# Designing a minibinder against formylmethanofuran dehydrogenase

The target is formylmethanofuran dehydrogenase from Archaea.

Target sequence: MDFLERLKKFHSHLGPFAVLGARMGKYAKNELKATPFELEAEVYTTMHTPESCVLDGVQFSSGCTLGKRNIIPKKSREIKGIFWKGNKEVTLTLKESILQKIRRLKEEEIEEYATKLMKKKITVLFKTEKSWEEKK

Starting minibinder: GRRKPLAEYTPAELRALEAYELAQRTWDRYKAAVKASSGGDDDDDDEDEELSDEALALYEEYERQDFAFELLLDAFYAQ

Here is the predicted structure of the unmutated complex.
Amino acid sequence: MDFLERLKKFHSHLGPFAVLGARMGKYAKNELKATPFELEAEVYTTMHTPESCVLDGVQFSSGCTLGKRNIIPKKSREIKGIFWKGNKEVTLTLKESILQKIRRLKEEEIEEYATKLMKKKITVLFKTEKSWEEKK
Amino acid sequence: GRRKPLAEYTPAELRALEAYELAQRTWDRYKAAVKASSGGDDDDDDEDEELSDEALALYEEYERQDFAFELLLDAFYAQ
Repeated sequence: MDFLERLKKFHSHLGPFAVLGARMGKYAKNELKATPFELEAEVYTTMHTPESCVLDGVQFSSGCTLGKRNIIPKKSREIKGIFWKGNKEVTLTLKESILQKIRRLKEEEIEEYATKLMKKKITVLFKTEKSWEEKK
Repeated sequence: GRRKPLAEYTPAELRALEAYELAQRTWDRYKAAVKASSGGDDDDDDEDEELSDEALALYEEYERQDFAFELLLDAFYAQ
């Protein structure tokens, strides 16, 4: 089953913020080399749909879930995820241009744009910050 | 992590660990493909720029491998 199909089934809807959350969680867990039981997250979002759907995306892709208590939702006007394993931390902050693009979408454009977000480079979507230096 | 010496892992845990490591190797290949296609300058990315066909294929392969790992992980915690 396709990744986006599984996300849509989990969330009951395929929207851009759920996809952004899923992209964020996959990136962070792999860059930290963390299993779902080693990873912790704080996710900043409005507490209103559609932006709050980012929380479902992060839970789906990262394994950080409210039941395991390794995700903490935080109210904010920003859409941001802070992820860590031990001393290492990754922060992804949604770029303002992407957020404003999504806010201007017509209802009939939402699912198509959500699908296109899977084809974009992570650094097009987010400002990324890592707490460590990578080898070249 | 909570990694222990390999001799202490059950066969089910070893299968899950192998699946995890496979997915991680594919993630590294995906990152390399993304870097090669973009010329390495993240700050100048065009909002409309898409991942190359190679990078997309590696992401899909990674995701299938990561999903396979997740299906094996439940074996550690079944009661």

All the structures and effects on binding described here are computed predictions, and none comes from a laboratory measurement.

## Round 1: E47D

The binder's loop residue E47 hydrogen-bonds to the target's S97, rests against I98 and makes a backbone hydrogen bond to K120. What would you expect E47D to do to the strength of binding, if anything?

Probably weaken it, the prediction says. D47 only grazes the target's K120 and V124. Aspartate keeps the charge but is one carbon shorter, so it may lack the necessary reach. The starting design remains the parent, the best design so far, on which the next round builds.

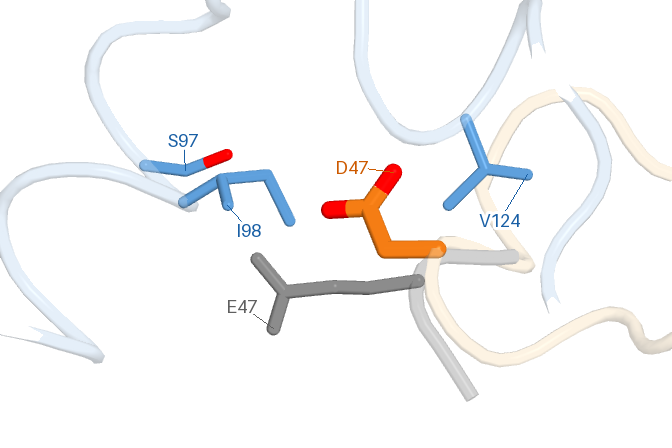
E47D is shown with the old side chain in gray, the new one in orange and target residues S97, I98 and V124 in blue. Only one of the repeated predictions is pictured each time, with dashes for its possible hydrogen bonds; the text counts only contacts that most of the models share.

## Round 2: D28E, E49Q, L56A and Y59N

In the binder's first helix, D28 brushes target K33, while loop residue E49 brushes target K120. In the second helix, L56 and Y59 lie against target K119 and M118, respectively. Is the variant with D28E, E49Q, L56A and Y59N an upgrade or a downgrade?

A large predicted downgrade, so the parent stays. E28 forms a salt bridge with target K33, Q49 meets target K121 and N59 hydrogen-bonds to target K26, but A56 has no stable partner. The new contacts may not repay the packing lost at positions 56 and 59.

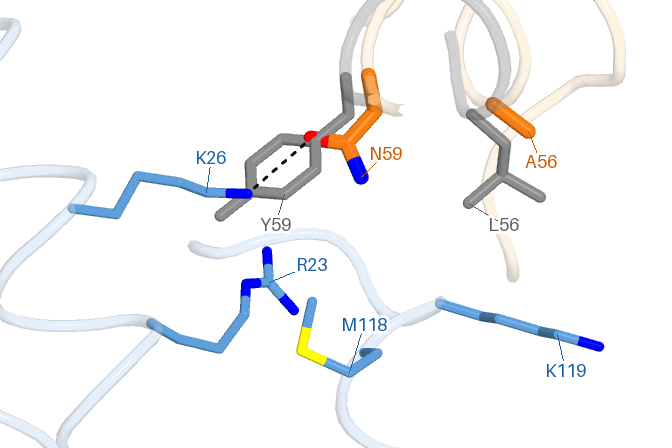
Y59N and L56A appear with target residues R23, K26, M118 and K119.

## Round 3: Y20F

Y20, in the binder's first helix, lies against the target's A34 and T35 and hydrogen-bonds to the backbone of K33 and A34. Does Y20F gain or lose affinity for the target?

It gains predicted affinity and becomes the parent. F20 gives up the hydrogen bonds and settles against the target loop at K33, A34 and T35. Target K33 also picks up packing from binder Q24 and a salt bridge from binder D28. Removing the hydroxyl may let the ring, and the helix with it, sit more snugly.

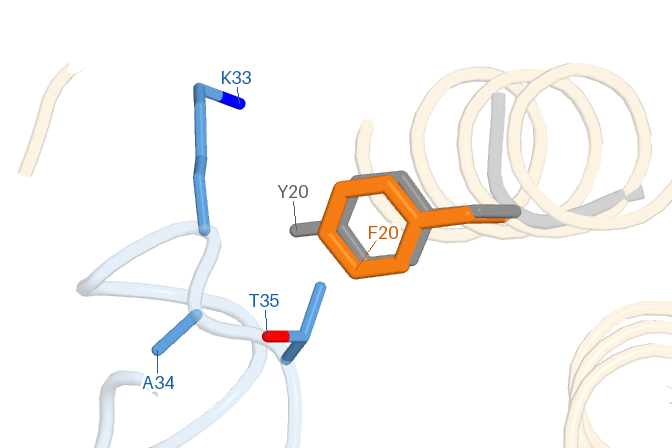
Y20F is shown beside target residues K33, A34 and T35.

## Round 4: D44S, D45N, Y62R and F69S

The parent's loop residues D44 and D45 have no stable partners. In the second helix, Y62 lies against target K26 and N30, hydrogen-bonding to the latter, and F69 covers target T35 and P36. How would you rate D44S, D45N, Y62R and F69S together: helpful, harmful or neutral?

Neutral, as modelled, and they are not kept. S44 skims the target, N45 hydrogen-bonds to target K95 and S69 loses contact. R62 retains the bond to target N30 but brings positive charge near target K29. Gains and losses may cancel, or each may be small.

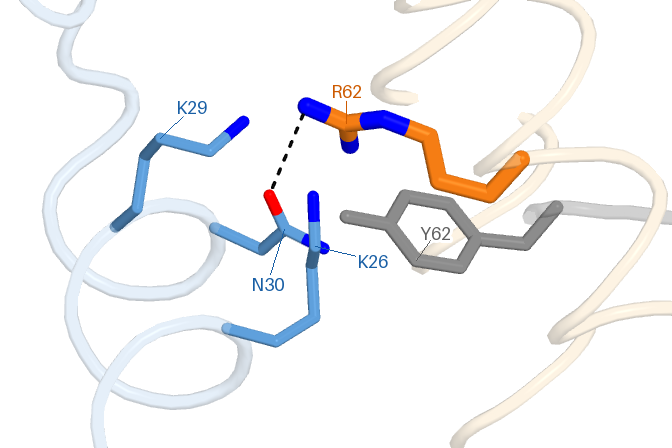
Y62R is shown with target residues K26, K29 and N30.

## Round 5: E50L

The binder's loop residue E50 leans on target K119. What is your verdict on E50L?

Neutral for predicted binding, so the parent stays. L50 touches both K116 and K119 of the target, and binder D42 and D45 engage target K121. Extra contact with flexible surface lysines may simply be worth little here.

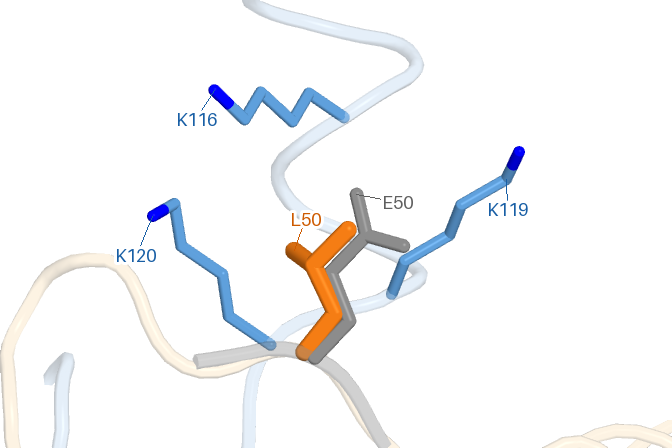
E50L appears beside target residues K116, K119 and K120.

## Round 6: R3D, F20L, E63D and Y77F

Near the binder's N-terminus, R3 pairs with target E38, close to target K85. F20 covers target K33 to T35. In the second helix, E63 touches target F3 and pairs with target R6, while Y77 rests on target F37. Would dropping the R3D, F20L, E63D and Y77F variant mean missing a better binder?

No, its predicted binding declines sharply, and it is dropped. D3 loses contact, L20 hardly reaches target T35, and binder Q24 lets go of target N30 and K33. D63 and F77 keep their partners, with D63 adding a salt bridge to target K26. Suspicion therefore falls on positions 3 and 20, though neither substitution is tested alone.

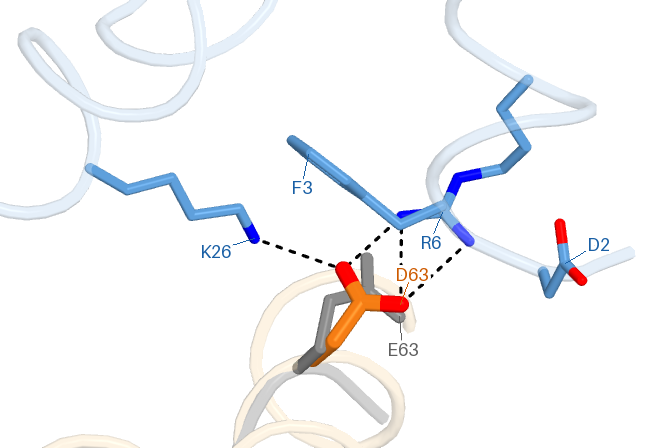
E63D is shown with target residues D2, F3, R6 and K26.

## Round 7: E49D, E50D, L51F and F69V

In the binder's loop, E49 grazes target K120 and E50 leans on target K119. L51 lies along target K119 to K121, hydrogen-bonding backbone to backbone with K119. In the second helix, F69 covers target T35 and P36. What should E49D, E50D, L51F and F69V do to binding?

They are predicted to weaken it greatly, and the parent stays. F51 keeps leucine's contacts, D50 adds a salt bridge to target K120, and D49 remains peripheral. However, V69 loses contact, binder L56 leaves target K119, and binder E70 parts from target K29. Because round 4 tolerates losing F69, the bulkier F51 may be shifting the binder, but the cause is uncertain.

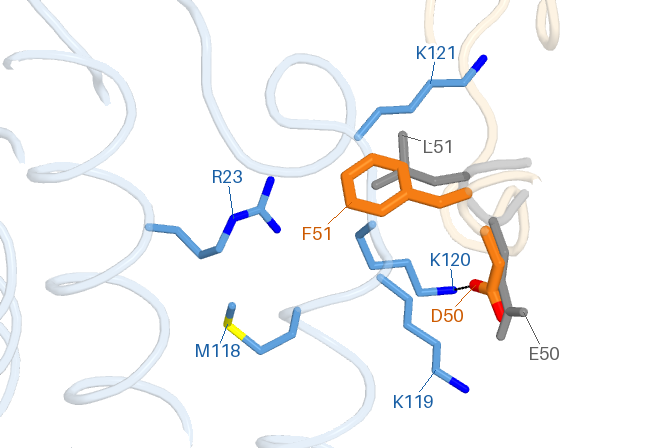
L51F and E50D appear with target residues R23, M118, K119, K120 and K121.

## Round 8: W27I, E47K, D66S and L73A

W27, in the binder's first helix, lies against the target's Y27 and N30 and hydrogen-bonds to E31. Binder E47 makes a backbone hydrogen bond to target K120. In the second helix, D66 forms salt bridges with target K26 and K29, and L73 covers target P36 and F37. Do W27I, E47K, D66S and L73A make an upgrade or a downgrade?

A severe predicted downgrade, which is discarded. The binder can no longer be placed reliably, so no new contacts can be described. Losing a broad ring, salt bridges and nonpolar packing together plausibly removes too much support.

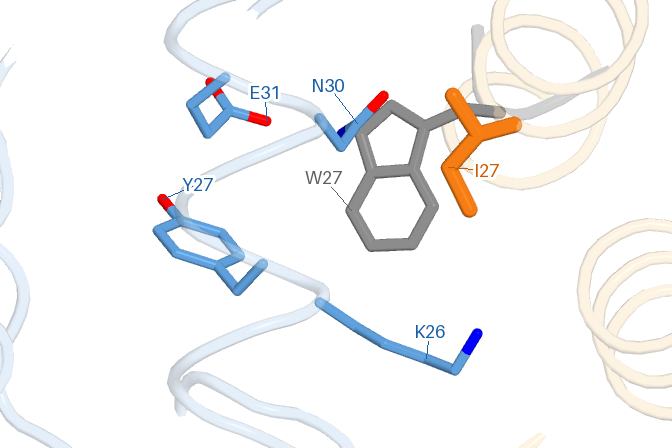
W27I is shown with target residues K26, Y27, N30 and E31.

## Round 9: W27A, E50K, F67V and E70L

Binder W27 sits against target Y27, N30 and E31, and binder E50 against target K119. In the second helix, F67 lies on target R6 and E70 pairs with target K29. Does the variant with W27A, E50K, F67V and E70L gain or lose affinity?

It loses a great deal of predicted affinity and is set aside. No trustworthy bound arrangement emerges. Removing two aromatic rings and two acids opposite a surface rich in lysine and arginine could account for that.

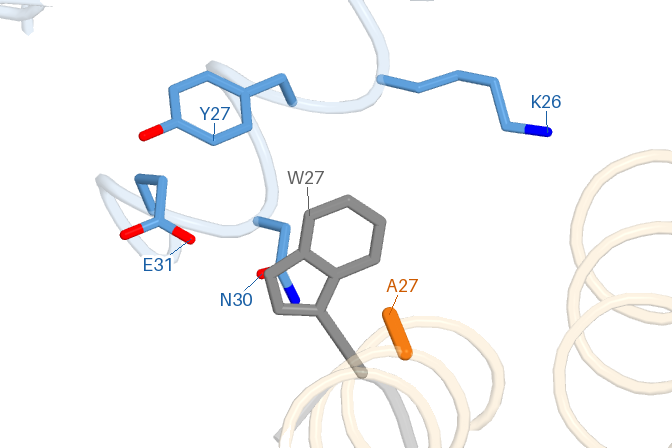
W27A appears with target residues K26, Y27, N30 and E31.

## Round 10: E49R

The binder's loop residue E49 makes only glancing contact with target K120. Does reversing its charge with E49R help, hurt or do nothing?

Essentially nothing, in the prediction, and the parent stays. R49 finds no lasting partner, although binder E47 gains contacts with target S97 and V124. Position 49 probably faces solvent, where its charge matters little.

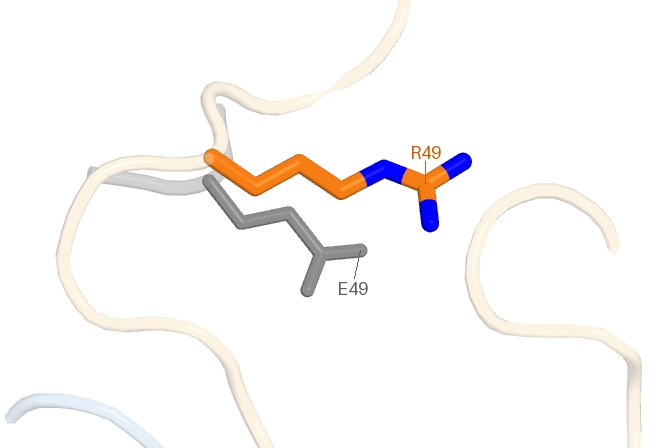
E49R is shown with no target residue near enough to be drawn.

## Round 11: Y30I, K31H, E50P and E63P

In the binder's first helix, Y30 grazes target R23, and K31 pairs with target E31 and E134, near target K130. Binder E50 touches target K119, and binder E63 meets target F3 and R6. What is the verdict on Y30I, K31H, E50P and E63P?

Strongly detrimental to predicted binding, so none is kept. The modelled complex is too uncertain to read. Proline at position 63 is a reasonable suspect, since it lacks the backbone hydrogen a helix needs and removes an acid facing target R6.

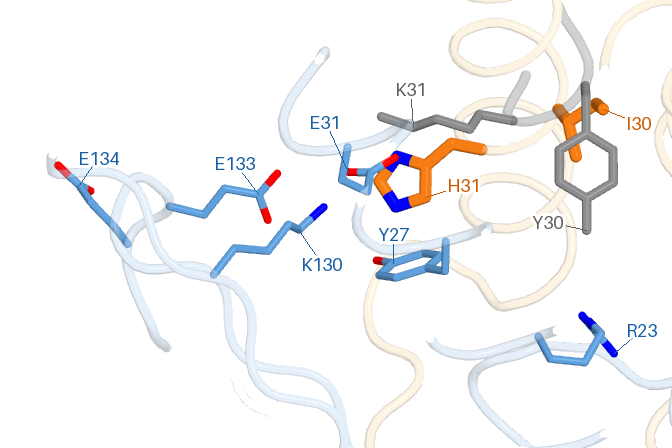
K31H and Y30I appear with target residues R23, Y27, E31, K130, E133 and E134.

## Round 12: R3Q, Y30W, E47G and F67D

Binder R3 pairs with target E38, Y30 skims target R23, E47 makes its backbone bond to target K120, and F67 rests on target R6. If we passed over R3Q, Y30W, E47G and F67D, would we miss a better binder?

No, computed binding falls steeply, and the parent stays. Without a dependable placement, contacts cannot explain the loss. Glycine may loosen the loop, and aspartate may be a poor replacement for the nonpolar surface of F67.

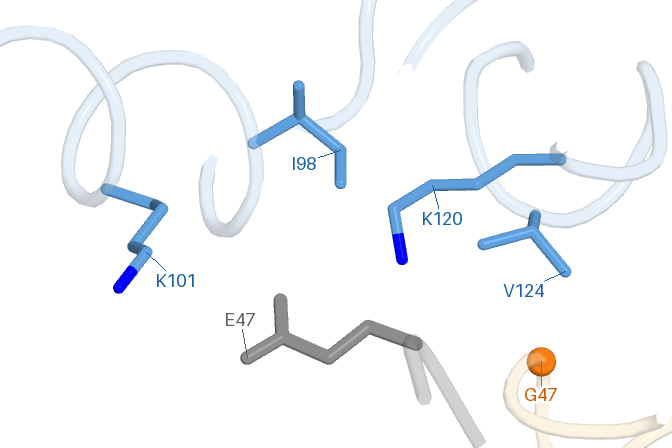
E47G is shown with target residues I98, K101, K120 and V124.

## Round 13: R3Y, W27Y, K31N and F67E

The binder's R3 pairs with target E38, and its K31 with target E31 and E134. Its W27 spans target Y27, N30 and E31, and its F67 lies on target R6. What would you expect from R3Y, W27Y, K31N and F67E?

Much weaker binding is predicted, so the parent stays. Y3 only brushes target E38, the binder's new Y27 keeps only target N30, and N31 hydrogen-bonds to target E31. E67 adds a salt bridge to target R6, which does not rescue the variant. The reduced coverage at position 27 may contribute to the loss.

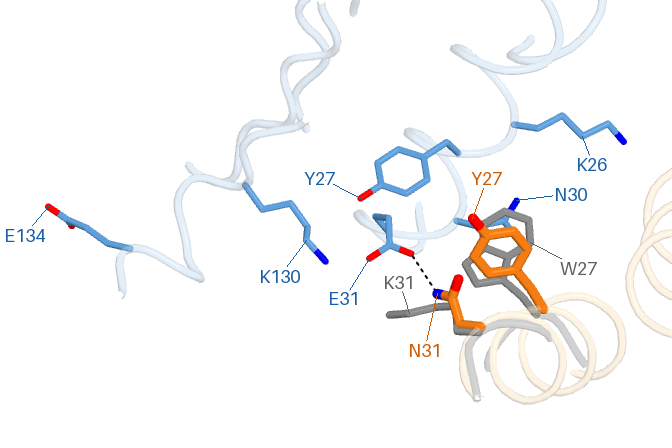
W27Y and K31N appear with target residues K26, Y27, N30, E31, K130 and E134.

## Round 14: K31M, Y59W, E63D and F67L

Binder K31 pairs with target E31 and E134 but sits near the like-charged target K130. Along the second helix, Y59 touches target M118, E63 meets target F3 and R6, and F67 rests on that same arginine. Are K31M, Y59W, E63D and F67L an upgrade or a downgrade?

A predicted upgrade, and all four enter the new parent. W59 spreads across the target's M1, F3, K26 and M118. D63 and L67 preserve the earlier contacts, and binder Y62 gains a hydrogen bond to target K26. M31 surrenders its salt bridges and just grazes target Y27 and E31. Tryptophan filling a largely nonpolar patch is an attractive explanation, but no substitution can be credited alone.

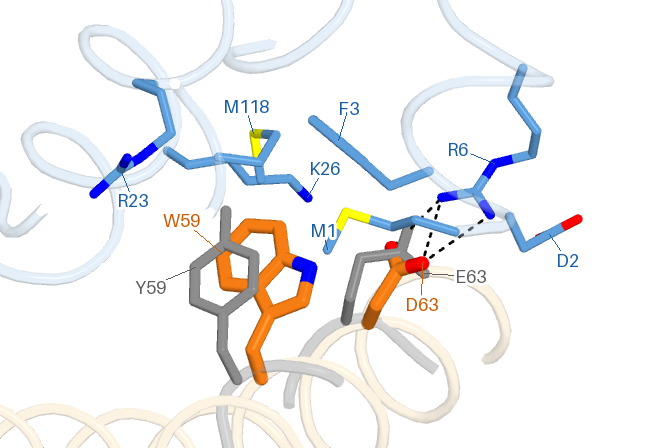
Y59W and E63D appear with target residues M1, D2, F3, R6, R23, K26 and M118.

## Round 15: Q24N

Q24, in the binder's first helix, hydrogen-bonds to target N30 and lies against target K33. Does Q24N gain or lose affinity?

Neither; predicted affinity is about the same, and Q24 stays. The shorter N24 still touches target K33 but loses the hydrogen bond, while binder Y62 loses its bond to target K26. Neither bond appears essential, perhaps because water can replace them.

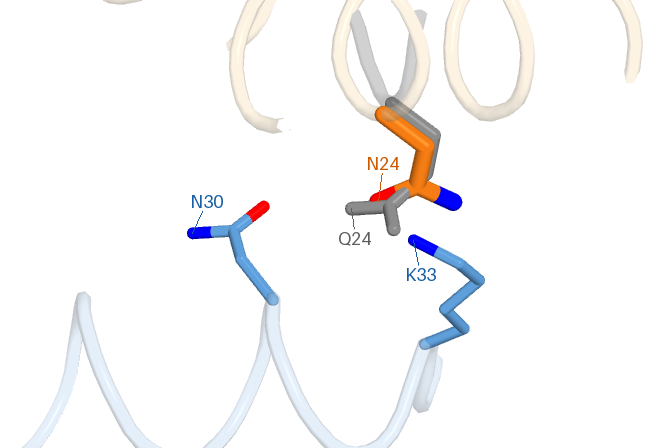
Q24N is shown beside target residues N30 and K33.

## Round 16: E49S

In this parent, loop residue E49 only skims target K119. Would you rate E49S helpful, harmful or neutral?

Neutral by prediction, and it is not adopted. S49 lightly touches the target's K119, K120 and V124. With acidic, basic and small polar side chains faring alike, this position seems to contribute little.

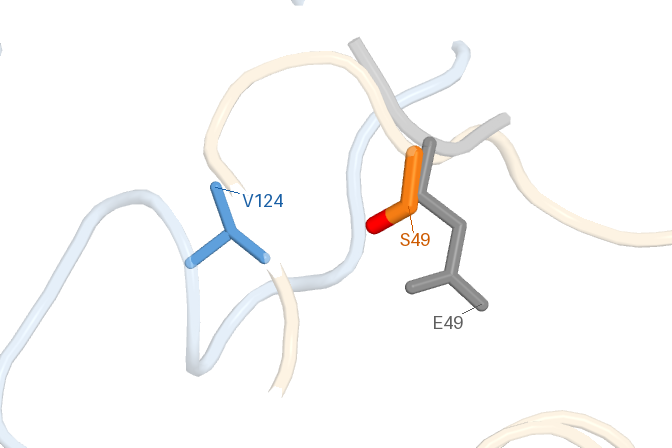
E49S is shown near target residue V124.

## Round 17: D66L

D66, in the binder's second helix, forms salt bridges with target K26 and K29. Your verdict on D66L?

Highly detrimental to predicted binding, so D66 stays. This substitution alone leaves the binder without a convincing placement. Leucine suits a helix but cannot balance the lysines' charge, which suggests that these salt bridges anchor the interface. Their loss may also contribute in round 8.

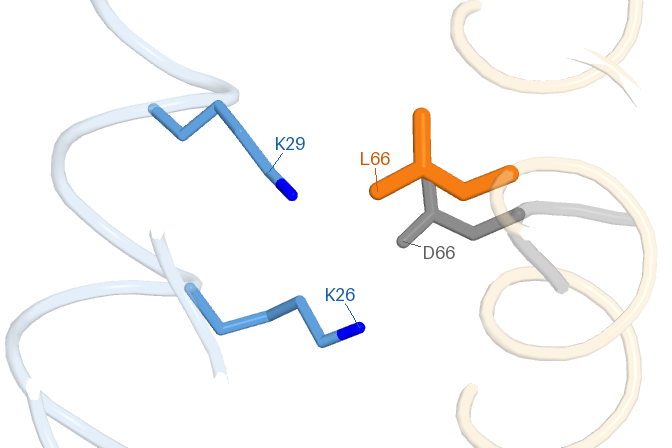
D66L appears with target residues K26 and K29.

## Round 18: Y62E

One helical turn from D66, binder Y62 both lies against and hydrogen-bonds to target K26 and N30. Would leaving out Y62E mean missing a better binder?

No, it is predicted to bind about the same, and the parent stays. E62 pairs with target K26 and K29 and keeps the bond to target N30. Meanwhile, binder E70 loses target K29 and binder L73 loses target P36. The new acid may largely take over an existing job.

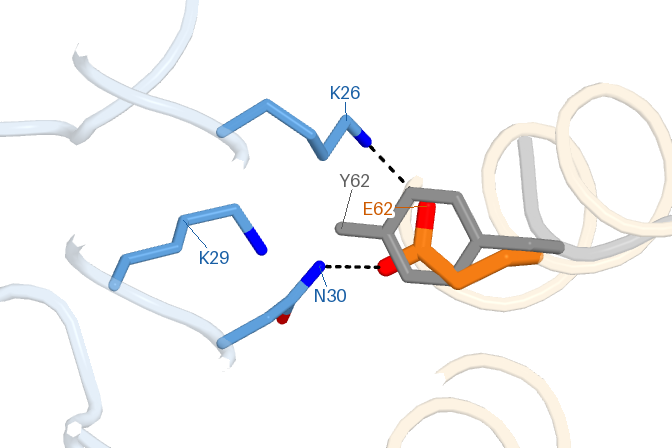
Y62E is shown with target residues K26, K29 and N30.

## What this target wants from a binder

The best design comes from round 14 and carries Y20F, K31M, Y59W, E63D and F67L. It is predicted to bind better than the starting design, with a confidently modelled interface.

Final sequence: GRRKPLAEYTPAELRALEAFELAQRTWDRYMAAVKASSGGDDDDDDEDEELSDEALALWEEYDRQDLAFELLLDAFYAQ

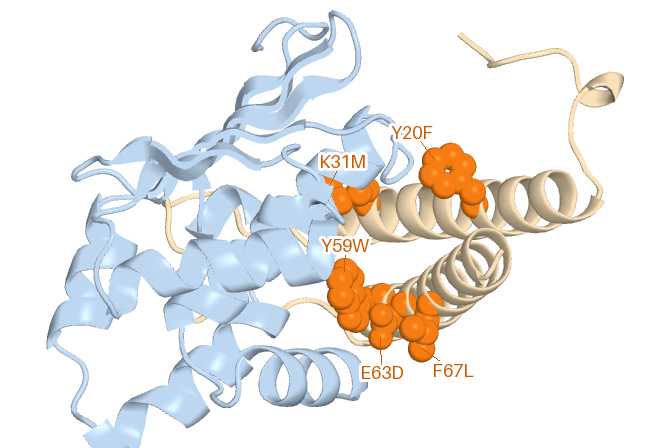
The whole final complex shows the target in pale blue, the binder in pale orange and the side chains that differ from the start as orange spheres.

The predictions favor a binder that combines well-placed acids with broad nonpolar contacts. Single substitutions give the clearest lessons: keep aspartate at position 66, facing target K26 and K29, and prefer phenylalanine to tyrosine at 20, against target K33 to T35. At 47, glutamate is favored over the shorter aspartate.

More tentatively, the grouped substitutions favor tryptophan at 27, against target Y27, N30 and E31, and at 59, against target M1, F3 and M118. Target R6 appears well served by an acid at binder position 63 and leucine or phenylalanine at 67. The best design also retains L51 along target K119 to K121, and L73 and Y77 on target F37, though their individual worth is untested.

Binder positions 24, 49, 50 and 62 tolerate the single substitutions tried, without predicted gain. The predictions argue against making position 66 nonpolar and, less directly, against putting proline in the second helix, shrinking several packing residues at once, or expecting a new salt bridge to make up for lost packing.